Engineer: What stands out at this site is a phenylalanine exposed among acidic residues on a target helix. The target is the hemerythrin-like domain-containing protein from Halotalea alkalilenta, and the binder is a small helical protein of 66 residues.
Target sequence: MQTTSQLRQDHANMARLLHVLSLKQRSLVEGQRPNFRLVREVIDYILDYMEEFMIPLETLCGDRMVEQDAQAAELVNRLARDYTELRQRLSLVSEDLDSILNDVVIPIDRFADRLRDYIEAHRAYLRIEREEFFPLIEQRLSEAEYHQLCDALLSDAEGRLSELKHEYPQLYREFREAPEAA
Starting binder, the first template: SREERRRRRRERYRSASGEDQAEYIAVLRELAKVIMNDSADEDKFIFLQSRALGLTPSELRSKLGI

Backbone model:
Amino acid sequence: MQTTSQLRQDHANMARLLHVLSLKQRSLVEGQRPNFRLVREVIDYILDYMEEFMIPLETLCGDRMVEQDAQAAELVNRLARDYTELRQRLSLVSEDLDSILNDVVIPIDRFADRLRDYIEAHRAYLRIEREEFFPLIEQRLSEAEYHQLCDALLSDAEGRLSELKHEYPQLYREFREAPEAA
Amino acid sequence: SREERRRRRRERYRSASGEDQAEYIAVLRELAKVIMNDSADEDKFIFLQSRALGLTPSELRSKLGI
Repeated sequence: MQTTSQLRQDHANMARLLHVLSLKQRSLVEGQRPNFRLVREVIDYILDYMEEFMIPLETLCGDRMVEQDAQAAELVNRLARDYTELRQRLSLVSEDLDSILNDVVIPIDRFADRLRDYIEAHRAYLRIEREEFFPLIEQRLSEAEYHQLCDALLSDAEGRLSELKHEYPQLYREFREAPEAA
Repeated sequence: SREERRRRRRERYRSASGEDQAEYIAVLRELAKVIMNDSADEDKFIFLQSRALGLTPSELRSKLGI
């Protein structure tokens, strides 16, 4: 089992969600009207998922690697910049989508283009994670170091630890218990 | 901001009619089909969506039929 199995599973989930968006983008290009509320919820879920699970863990891993090896800084900084740009593209999609859902007329071709551009940027980000960032984590952090960072991720959630264990036992296991042997 | 986005979603859901709330839940069921591959995926989905909608985990699982 690879050290980054949690991140790789999360990465696969993001790829599946982007595929859903790409099908809706294709429908728009073909002149069809997709379920825009579903598009809204997929985008919101992607943002929440990235910001709750992936970005914090990747940031902790990146910071630890840069502390140990300054040569990791170029890749870590590149990912941070790419995520910032990704969020800017997503903001444009969200603006048009909010208008659509409030029955404000907007150029649908513009929305379709913005959605395409966002999907392409996020897929490029996913590729850098898979081809460069995750392998670097696997090379530079031991399983023990990675587990320590996963455990630290929720260290400040005192009252929520009991809720997490009771209501979300598999999520609790993923972050609070030692990973199973590879 | 993430907090503002979450607050707006919660207000929209809570103030909606029963029919509109059912539409939100139907959309969430469709999303769940994409990403609920195992129990860990389900826990992450419920964690994020219950907080976003202002529902308890039990309430959301009940509405989703899981």

Analyst: That phenylalanine is the target's Phe53, next to Glu51 and Glu52. In the modelled complex, the binder's third helix brings Lys44, Phe47 and Leu48 to it. The first helix sets arginines against target acids, and the second lays Val27, Leu31, Val34 and Ile35 along a greasier stretch that includes Leu17, Leu38 and Tyr45. Both the structures and the binding changes discussed here are a computational model's predictions, not observations.

Engineer: Start with Arg2→Phe in the first helix, plus Asp41→Asn and Phe47→Ile in the third. How does that mutant fare?

Analyst: It is predicted to diminish binding greatly, so the template stays as it is. The binder's Phe47 lies against target Glu52, Phe53, Leu164, Tyr168 and Leu171, whereas Ile47 keeps only Leu164. Phe2 also loses Arg2's salt bridge with target Glu52, while Asn41 still hydrogen-bonds target Asn13. Isoleucine, smaller and not aromatic, probably covers this patch less well, though the swaps are not separated.

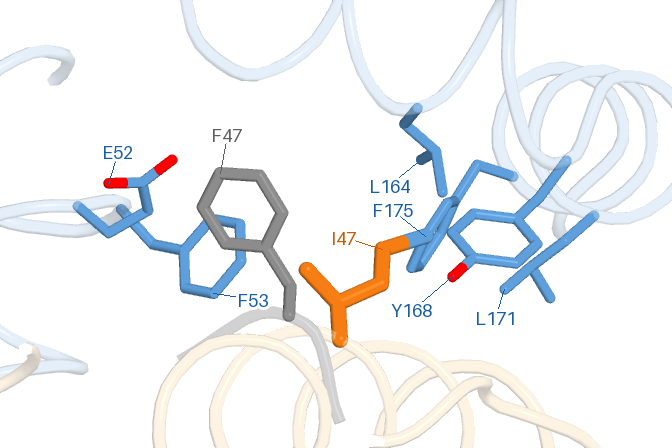
Close-up of Phe47→Ile, with the old side chain gray, the new one orange and target residues, including Phe53, Leu164 and Tyr168, blue. These views use one predicted model apiece and draw its polar contacts as dashes; some don't hold up in repeat predictions, and the text doesn't count them.

Engineer: Next, Val27→Glu in the second helix, Asn37→Glu in the loop after it, and Lys44→Gln in the third helix?

Analyst: Binding is predicted to diminish greatly, and none of these swaps is kept. Lys44 forms salt bridges with target Asp10 and Glu174 and sits beside Tyr49 and Phe53. In a shifted pose, Gln44 meets Ser162 and His166 instead. Glu27 and Glu37 gain salt bridges with target Arg37 and Arg176, but Glu27 loses Leu38. A likely factor is that uncharged glutamine cannot pair with the acids as lysine does.

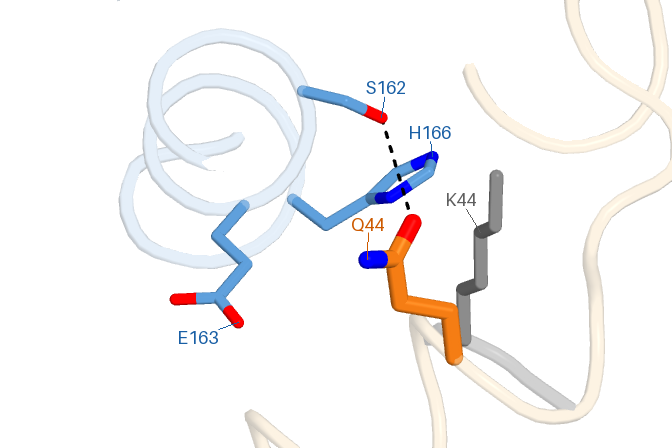
Close-up of Lys44→Gln, the old binder laid onto the new pose, with target Ser162, Glu163 and His166.

Engineer: What about Leu28→Ile in the second helix with Ser39→Val and Gln49→Glu in the third?

Analyst: This mutant, too, is predicted to diminish binding by a wide margin; the template holds. Gln49 rests on target Tyr45. Glu49 still does, but now lies near Glu41 and Asp48, so repulsion between negative charges may contribute. Ile28 makes firmer contact with target Glu41, and Val39 has no lasting contact.

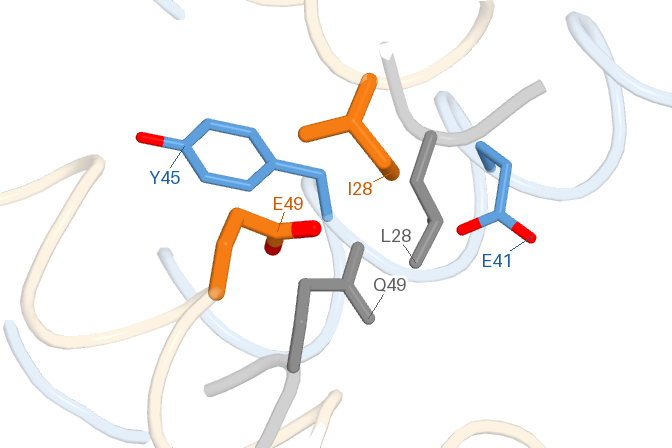
Close-up of Gln49→Glu and Leu28→Ile, with target Glu41 and Tyr45.

Engineer: And Arg9→Lys in the first helix, with Phe47→His and Arg51→Tyr in the third?

Analyst: A large drop: the mutant is predicted to diminish binding, and the template is unchanged. Lys9 keeps Arg9's salt bridges with target Glu41 and Asp44 but not the one with Asp48. The pose moves, and neither His47 nor Tyr51 holds a target contact. Arg51 had paired with target Glu52, a salt bridge that neutral tyrosine cannot replace, which may be part of the loss.

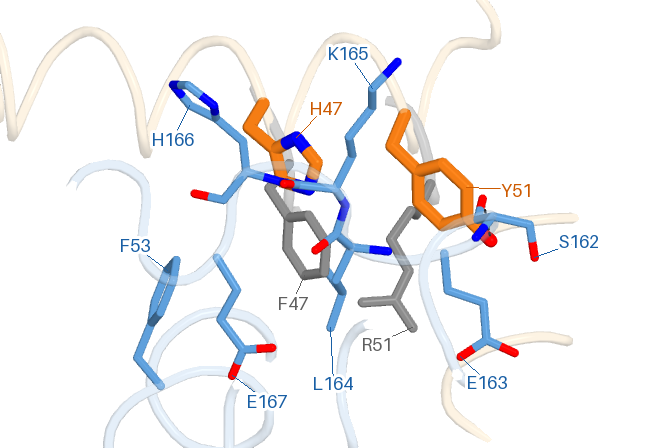
Close-up of Phe47→His and Arg51→Tyr, with target residues including Phe53, Leu164 and His166.

Engineer: Try Leu31→Val in the second helix, and Ala40→Leu and Leu48→Met in the third.

Analyst: The model predicts that this combination greatly diminishes binding, so it is set aside. In the template, Leu48 spans target Tyr45, Asp48, Tyr49, Glu52 and Phe53, Leu31 meets Val42 and Tyr45, and Ala40 is at the margin. The mutant's placement is too uncertain to read new contacts, and the cause stays open.

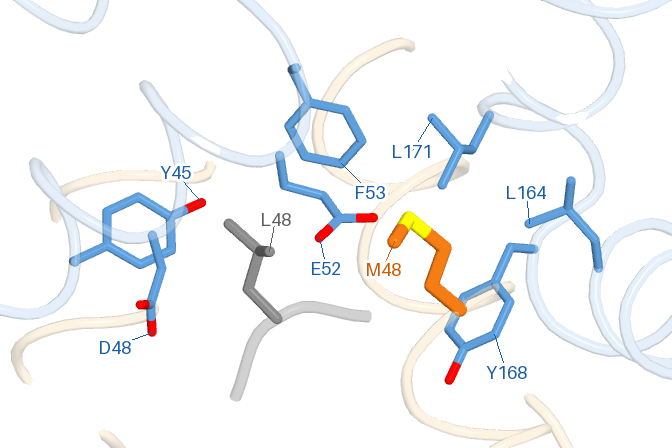
Close-up of Leu48→Met, the variant laid onto the earlier design's pose, with target residues including Tyr45, Glu52 and Phe53.

Engineer: Now Val27→Ala and Leu28→His in the second helix, together with Phe45→Leu in the third?

Analyst: Predicted to diminish binding, again greatly; the template stands. Val27 touches target Arg37, Leu38 and Glu41, and Phe45 rests on target Tyr45. The model does not settle on a placement for the mutant. Alanine's smaller side chain offers less to Leu38, which is one possible reason.

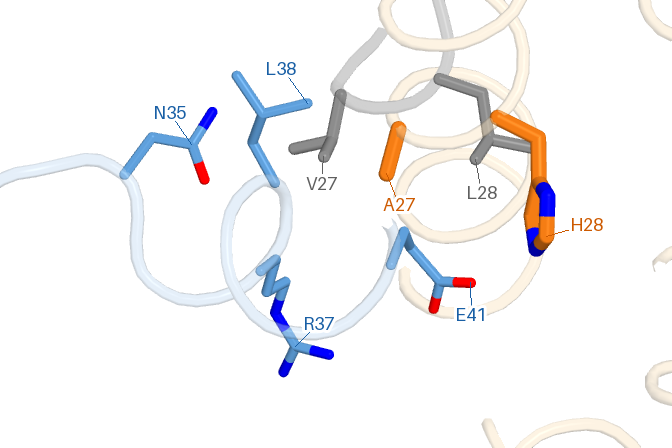
Close-up of Val27→Ala and Leu28→His, with target Asn35, Arg37, Leu38 and Glu41.

Engineer: How about Arg5→Tyr in the first helix, with Ala40→Ile and Phe45→Met in the third?

Analyst: That mutant is predicted to diminish binding severely, and nothing is carried forward. Arg5 lies on target Leu47 and forms a salt bridge with Asp48, despite having the positive Arg87 nearby. Tyrosine has no charge to offer Asp48, which may hurt. The predicted pose is unreliable, so the new contacts are unknown.

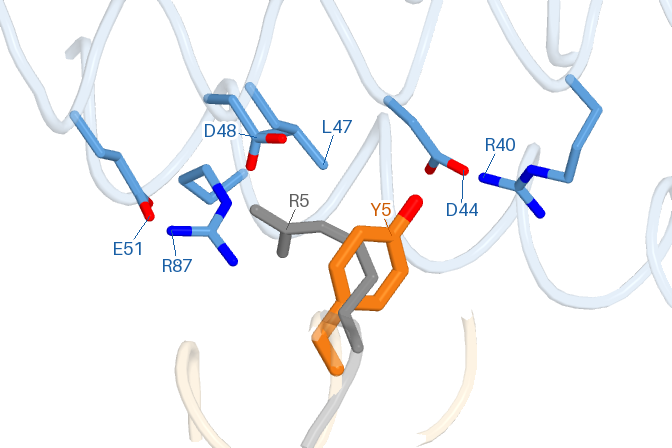
Close-up of Arg5→Tyr, the variant laid onto the earlier design's pose, with target residues including Leu47, Asp48 and Arg87.

Engineer: Arg2→Gln, Tyr24→Arg in the second helix, and Phe47→Trp: what happens?

Analyst: Binding is predicted to diminish greatly, leaving the template in place. Arg24 gains a salt bridge with target Glu41, but Gln2 loses the one Arg2 made with Glu52. Trp47 keeps target Phe53 and Leu164 and adds Leu161 and Phe175, yet gives up Glu52, Tyr168 and Leu171. Being aromatic is apparently not enough here; tryptophan's greater size may suit the patch less well.

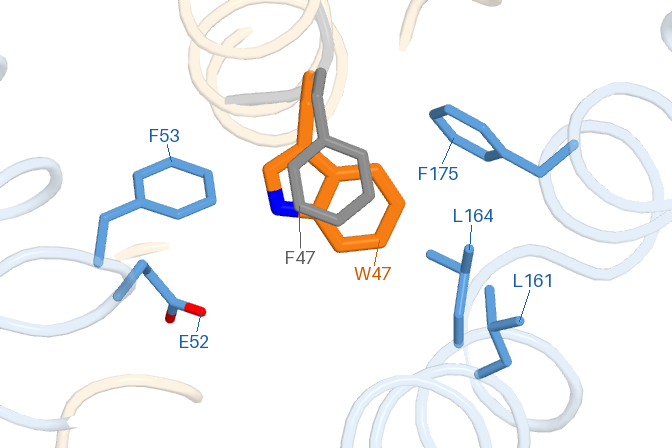
Close-up of Phe47→Trp, the old binder laid onto the new pose, with target residues including Phe53, Leu161 and Phe175.

Engineer: Consider Arg5→His, Glu23→Val at the second helix, and Lys44→Tyr.

Analyst: It is predicted to diminish binding heavily, so the template remains. Tyr44 still lies against target Tyr49, Phe53 and Leu171 and hydrogen-bonds Gln6, but the salt bridges to Asp10 and Glu174 are gone. His5 loses the one to Asp48, while Val23 stays on Arg37. The lost charge pairing at position 44 plausibly outweighs the contacts that survive.

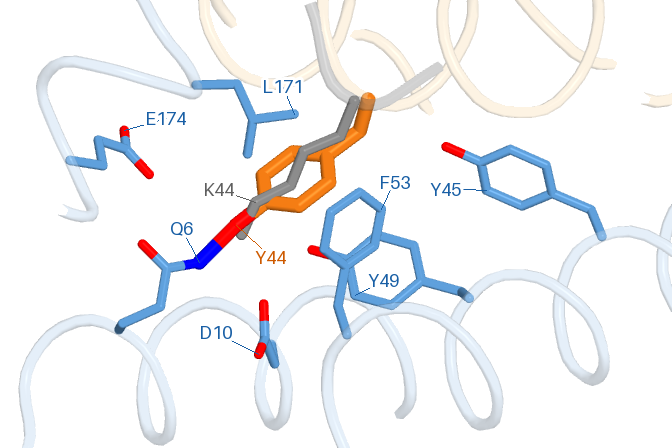
Close-up of Lys44→Tyr, with target residues including Asp10, Tyr49, Phe53 and Glu174.

Engineer: Then Val34→Asp in the second helix, with Asp41→Leu and Lys44→Asp in the third?

Analyst: Another large loss, with binding predicted to diminish; all three swaps are dropped. Val34 touches target Arg16 and Val20, Asp41 hydrogen-bonds Asn13, and Lys44 pairs with acids. No dependable pose emerges for the mutant. Asp44 would put a negative charge where the target is already negative, a probable handicap.

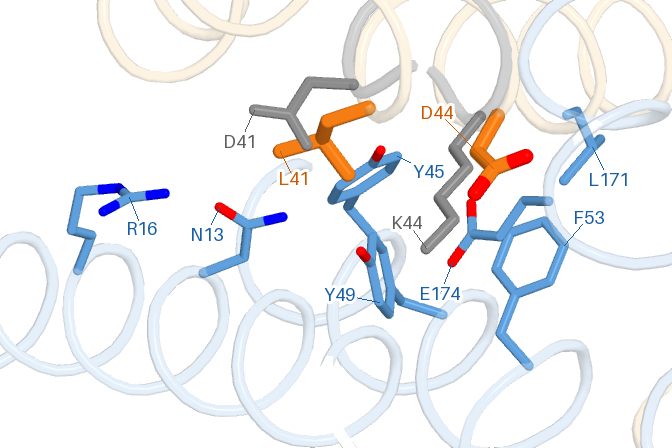
Close-up of Lys44→Asp and Asp41→Leu, the variant laid onto the earlier design's pose, with target residues including Asn13, Tyr49 and Glu174.

Engineer: What do Leu31→Ile, Lys44→Tyr and Arg61→Leu, the last in the fourth helix, do together?

Analyst: They are predicted to diminish binding greatly, and the template does not change. Leu31 meets target Val42 and Tyr45, and Arg61 only grazes Glu167. The new arrangement is unresolved. Tyr44 again lacks lysine's charge, a plausible liability, but this mutant cannot say whether Ile31 helps or harms.

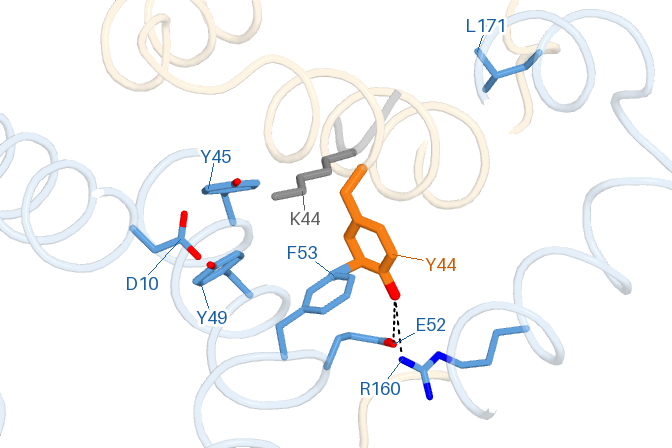
Close-up of Lys44→Tyr, with target residues including Asp10, Tyr49, Phe53 and Leu171.

Engineer: And Val34→Lys, Asn37→Ser and Lys44→Phe?

Analyst: The mutant is predicted to diminish binding, once more by a large amount, so the template is kept. Its pose cannot be trusted. In the template, Val34 lies on target Arg16 and Val20, and Asn37 sits loosely near Arg16. Phe44 could not form lysine's salt bridges with Asp10 and Glu174, which may account for some of the loss.

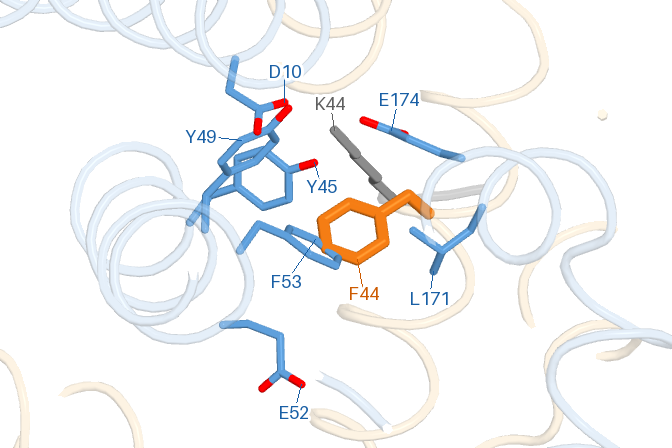
Close-up of Lys44→Phe, the variant laid onto the earlier design's pose, with target residues including Asp10, Phe53 and Glu174.

Engineer: Val27→Phe and Leu31→Ile in the second helix, with Ile46→Gln in the third?

Analyst: Predicted to diminish binding greatly; the template carries on unaltered. Val27 sits over target Arg37, Leu38 and Glu41, and Ile46 lies on Tyr168. With no firm pose, the contacts don't show which swap matters. Phenylalanine may simply be too bulky at position 27.

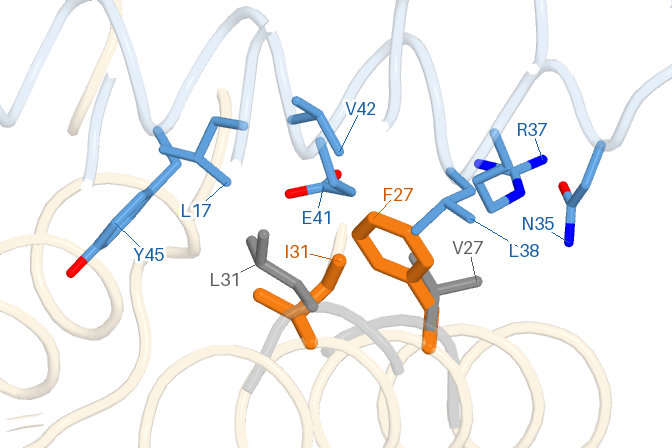
Close-up of Val27→Phe and Leu31→Ile, the variant laid onto the earlier design's pose, with target residues including Arg37, Leu38 and Tyr45.

Engineer: Next, Arg14→Glu in the first helix, with Leu31→Ile and Ile35→Val in the second.

Analyst: This one is predicted to boost binding clearly, and all three swaps enter the template. Ile31 keeps target Val42 and Tyr45 and adds Glu41; Val35 keeps Leu17 and Tyr45 and adds Asn13. Position 14 has no lasting target contact before or after. The likely lesson is that branched, nonpolar side chains suit this stretch, though the credit is shared.

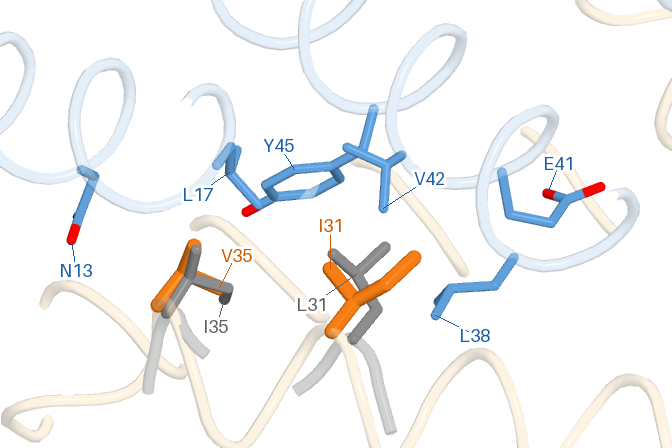
Close-up of Leu31→Ile and Ile35→Val, with target residues including Asn13, Leu17, Val42 and Tyr45.

Engineer: On that new template, what about Gln49→Met and Ser50→Tyr in the third helix and Pro57→Lys in the fourth?

Analyst: Binding is predicted to diminish greatly, so the template keeps its own residues. Gln49 rests on target Tyr45, Ser50 lies at the edge of Tyr168, and Pro57 touches Glu167 and Tyr168. The model finds no reliable pose for the mutant, and these contacts do not explain so large a fall.

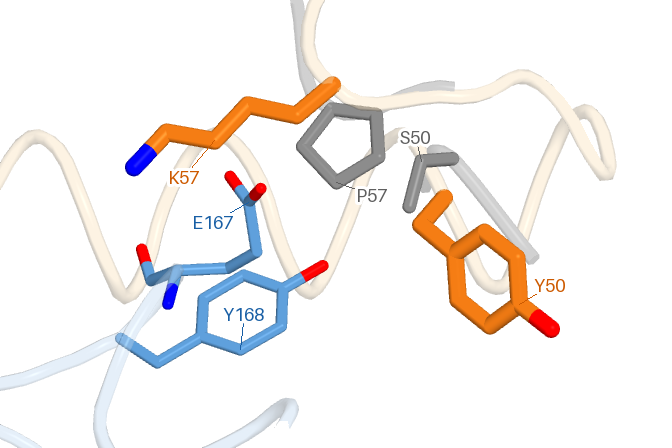
Close-up of Pro57→Lys and Ser50→Tyr, the variant laid onto the earlier design's pose, with target Glu167 and Tyr168.

Engineer: Arg8→Ser and Arg12→Glu in the first helix, with Ile46→Met in the third?

Analyst: The mutant is predicted to leave binding about level, and the template is not replaced. Ser8 loses Arg8's salt bridge with target Asp98. Glu12 gives up those with Glu41 and Asp44 but gains one with Arg37, and Met46 has a looser hold on Tyr168. Gains and losses may roughly cancel.

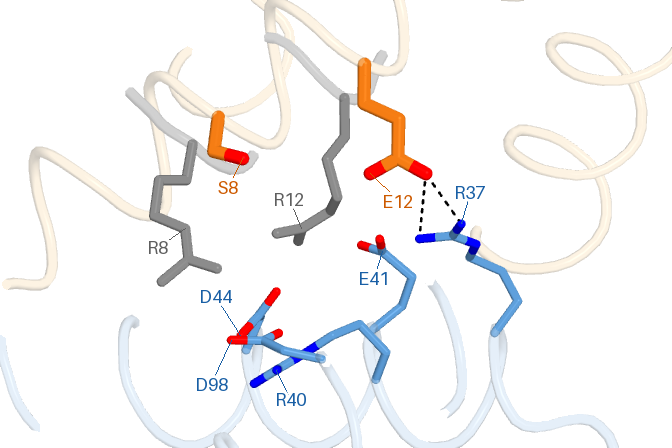
Close-up of Arg12→Glu and Arg8→Ser, with target residues including Arg37, Glu41, Asp44 and Asp98.

Engineer: Now Gly18→Pro, Tyr24→Lys and Val27→Ile, all in the second helix?

Analyst: Together they are predicted to boost binding clearly, and the template takes them on. Tyr24 touches and hydrogen-bonds target Glu41; Lys24 stays on it and forms a salt bridge. Ile27 keeps Leu38 and Glu41 and adds Arg37, while position 18 touches nothing on the target. Lysine's positive charge probably suits Glu41, but no swap is isolated.

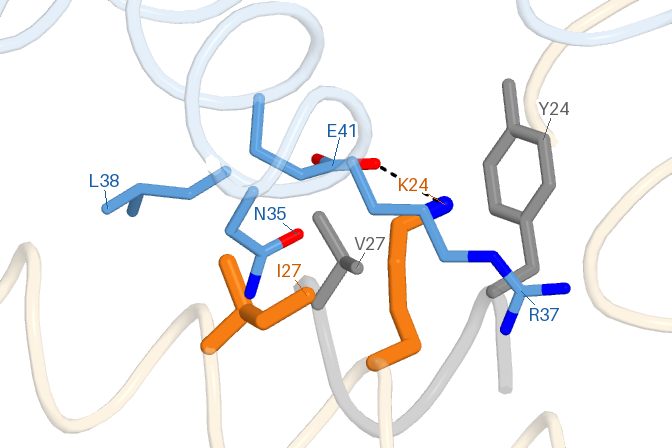
Close-up of Val27→Ile and Tyr24→Lys, with target Asn35, Arg37, Leu38 and Glu41.

Engineer: Which design is best overall?

Analyst: The current template, which is predicted to boost binding clearly over the starting design. It carries Arg14→Glu, Gly18→Pro, Tyr24→Lys, Val27→Ile, Leu31→Ile and Ile35→Val.
Final binder: SREERRRRRRERYESASPEDQAEKIAILREIAKVVMNDSADEDKFIFLQSRALGLTPSELRSKLGI

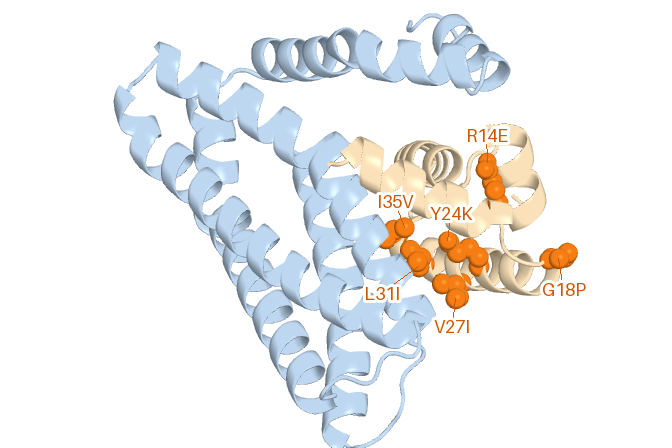
The whole final complex, target pale blue and binder pale orange, with the side chains that differ from the start shown as orange spheres.

Engineer: So what does this target want from a binder?

Analyst: Around target Phe53, the predictions favor lysine at binder position 44, close to Asp10 and Tyr49, and phenylalanine at 47. Every replacement tried at either position belongs to a mutant with a large predicted loss. Leu48 and Phe45, which meet Tyr45, also look worth keeping, on thinner evidence.

Along the second helix, they favor medium-sized, nonpolar side chains: isoleucine at 27 and 31, valine at 34 and 35. Alanine, phenylalanine and glutamate at 27, and either charge at 34, appear only in mutants that fall far behind.

Against the target's acids, positive charge is favored: arginine at 2, 5, 9 and 51, and lysine at 24 facing Glu41. Glu23 is the useful exception, since it pairs with target Arg37. Asp41, which hydrogen-bonds Gln9 and Asn13, is best left alone.

What to avoid is losing lysine's charge at 44, shrinking or enlarging the ring at 47, or adding negative charge at 49, near Glu41 and Asp48. Positions 14 and 18 don't touch the target and seem freer to change. Because swaps were always combined, these are leads rather than proven rules, and whether any of these designs really binds remains unknown.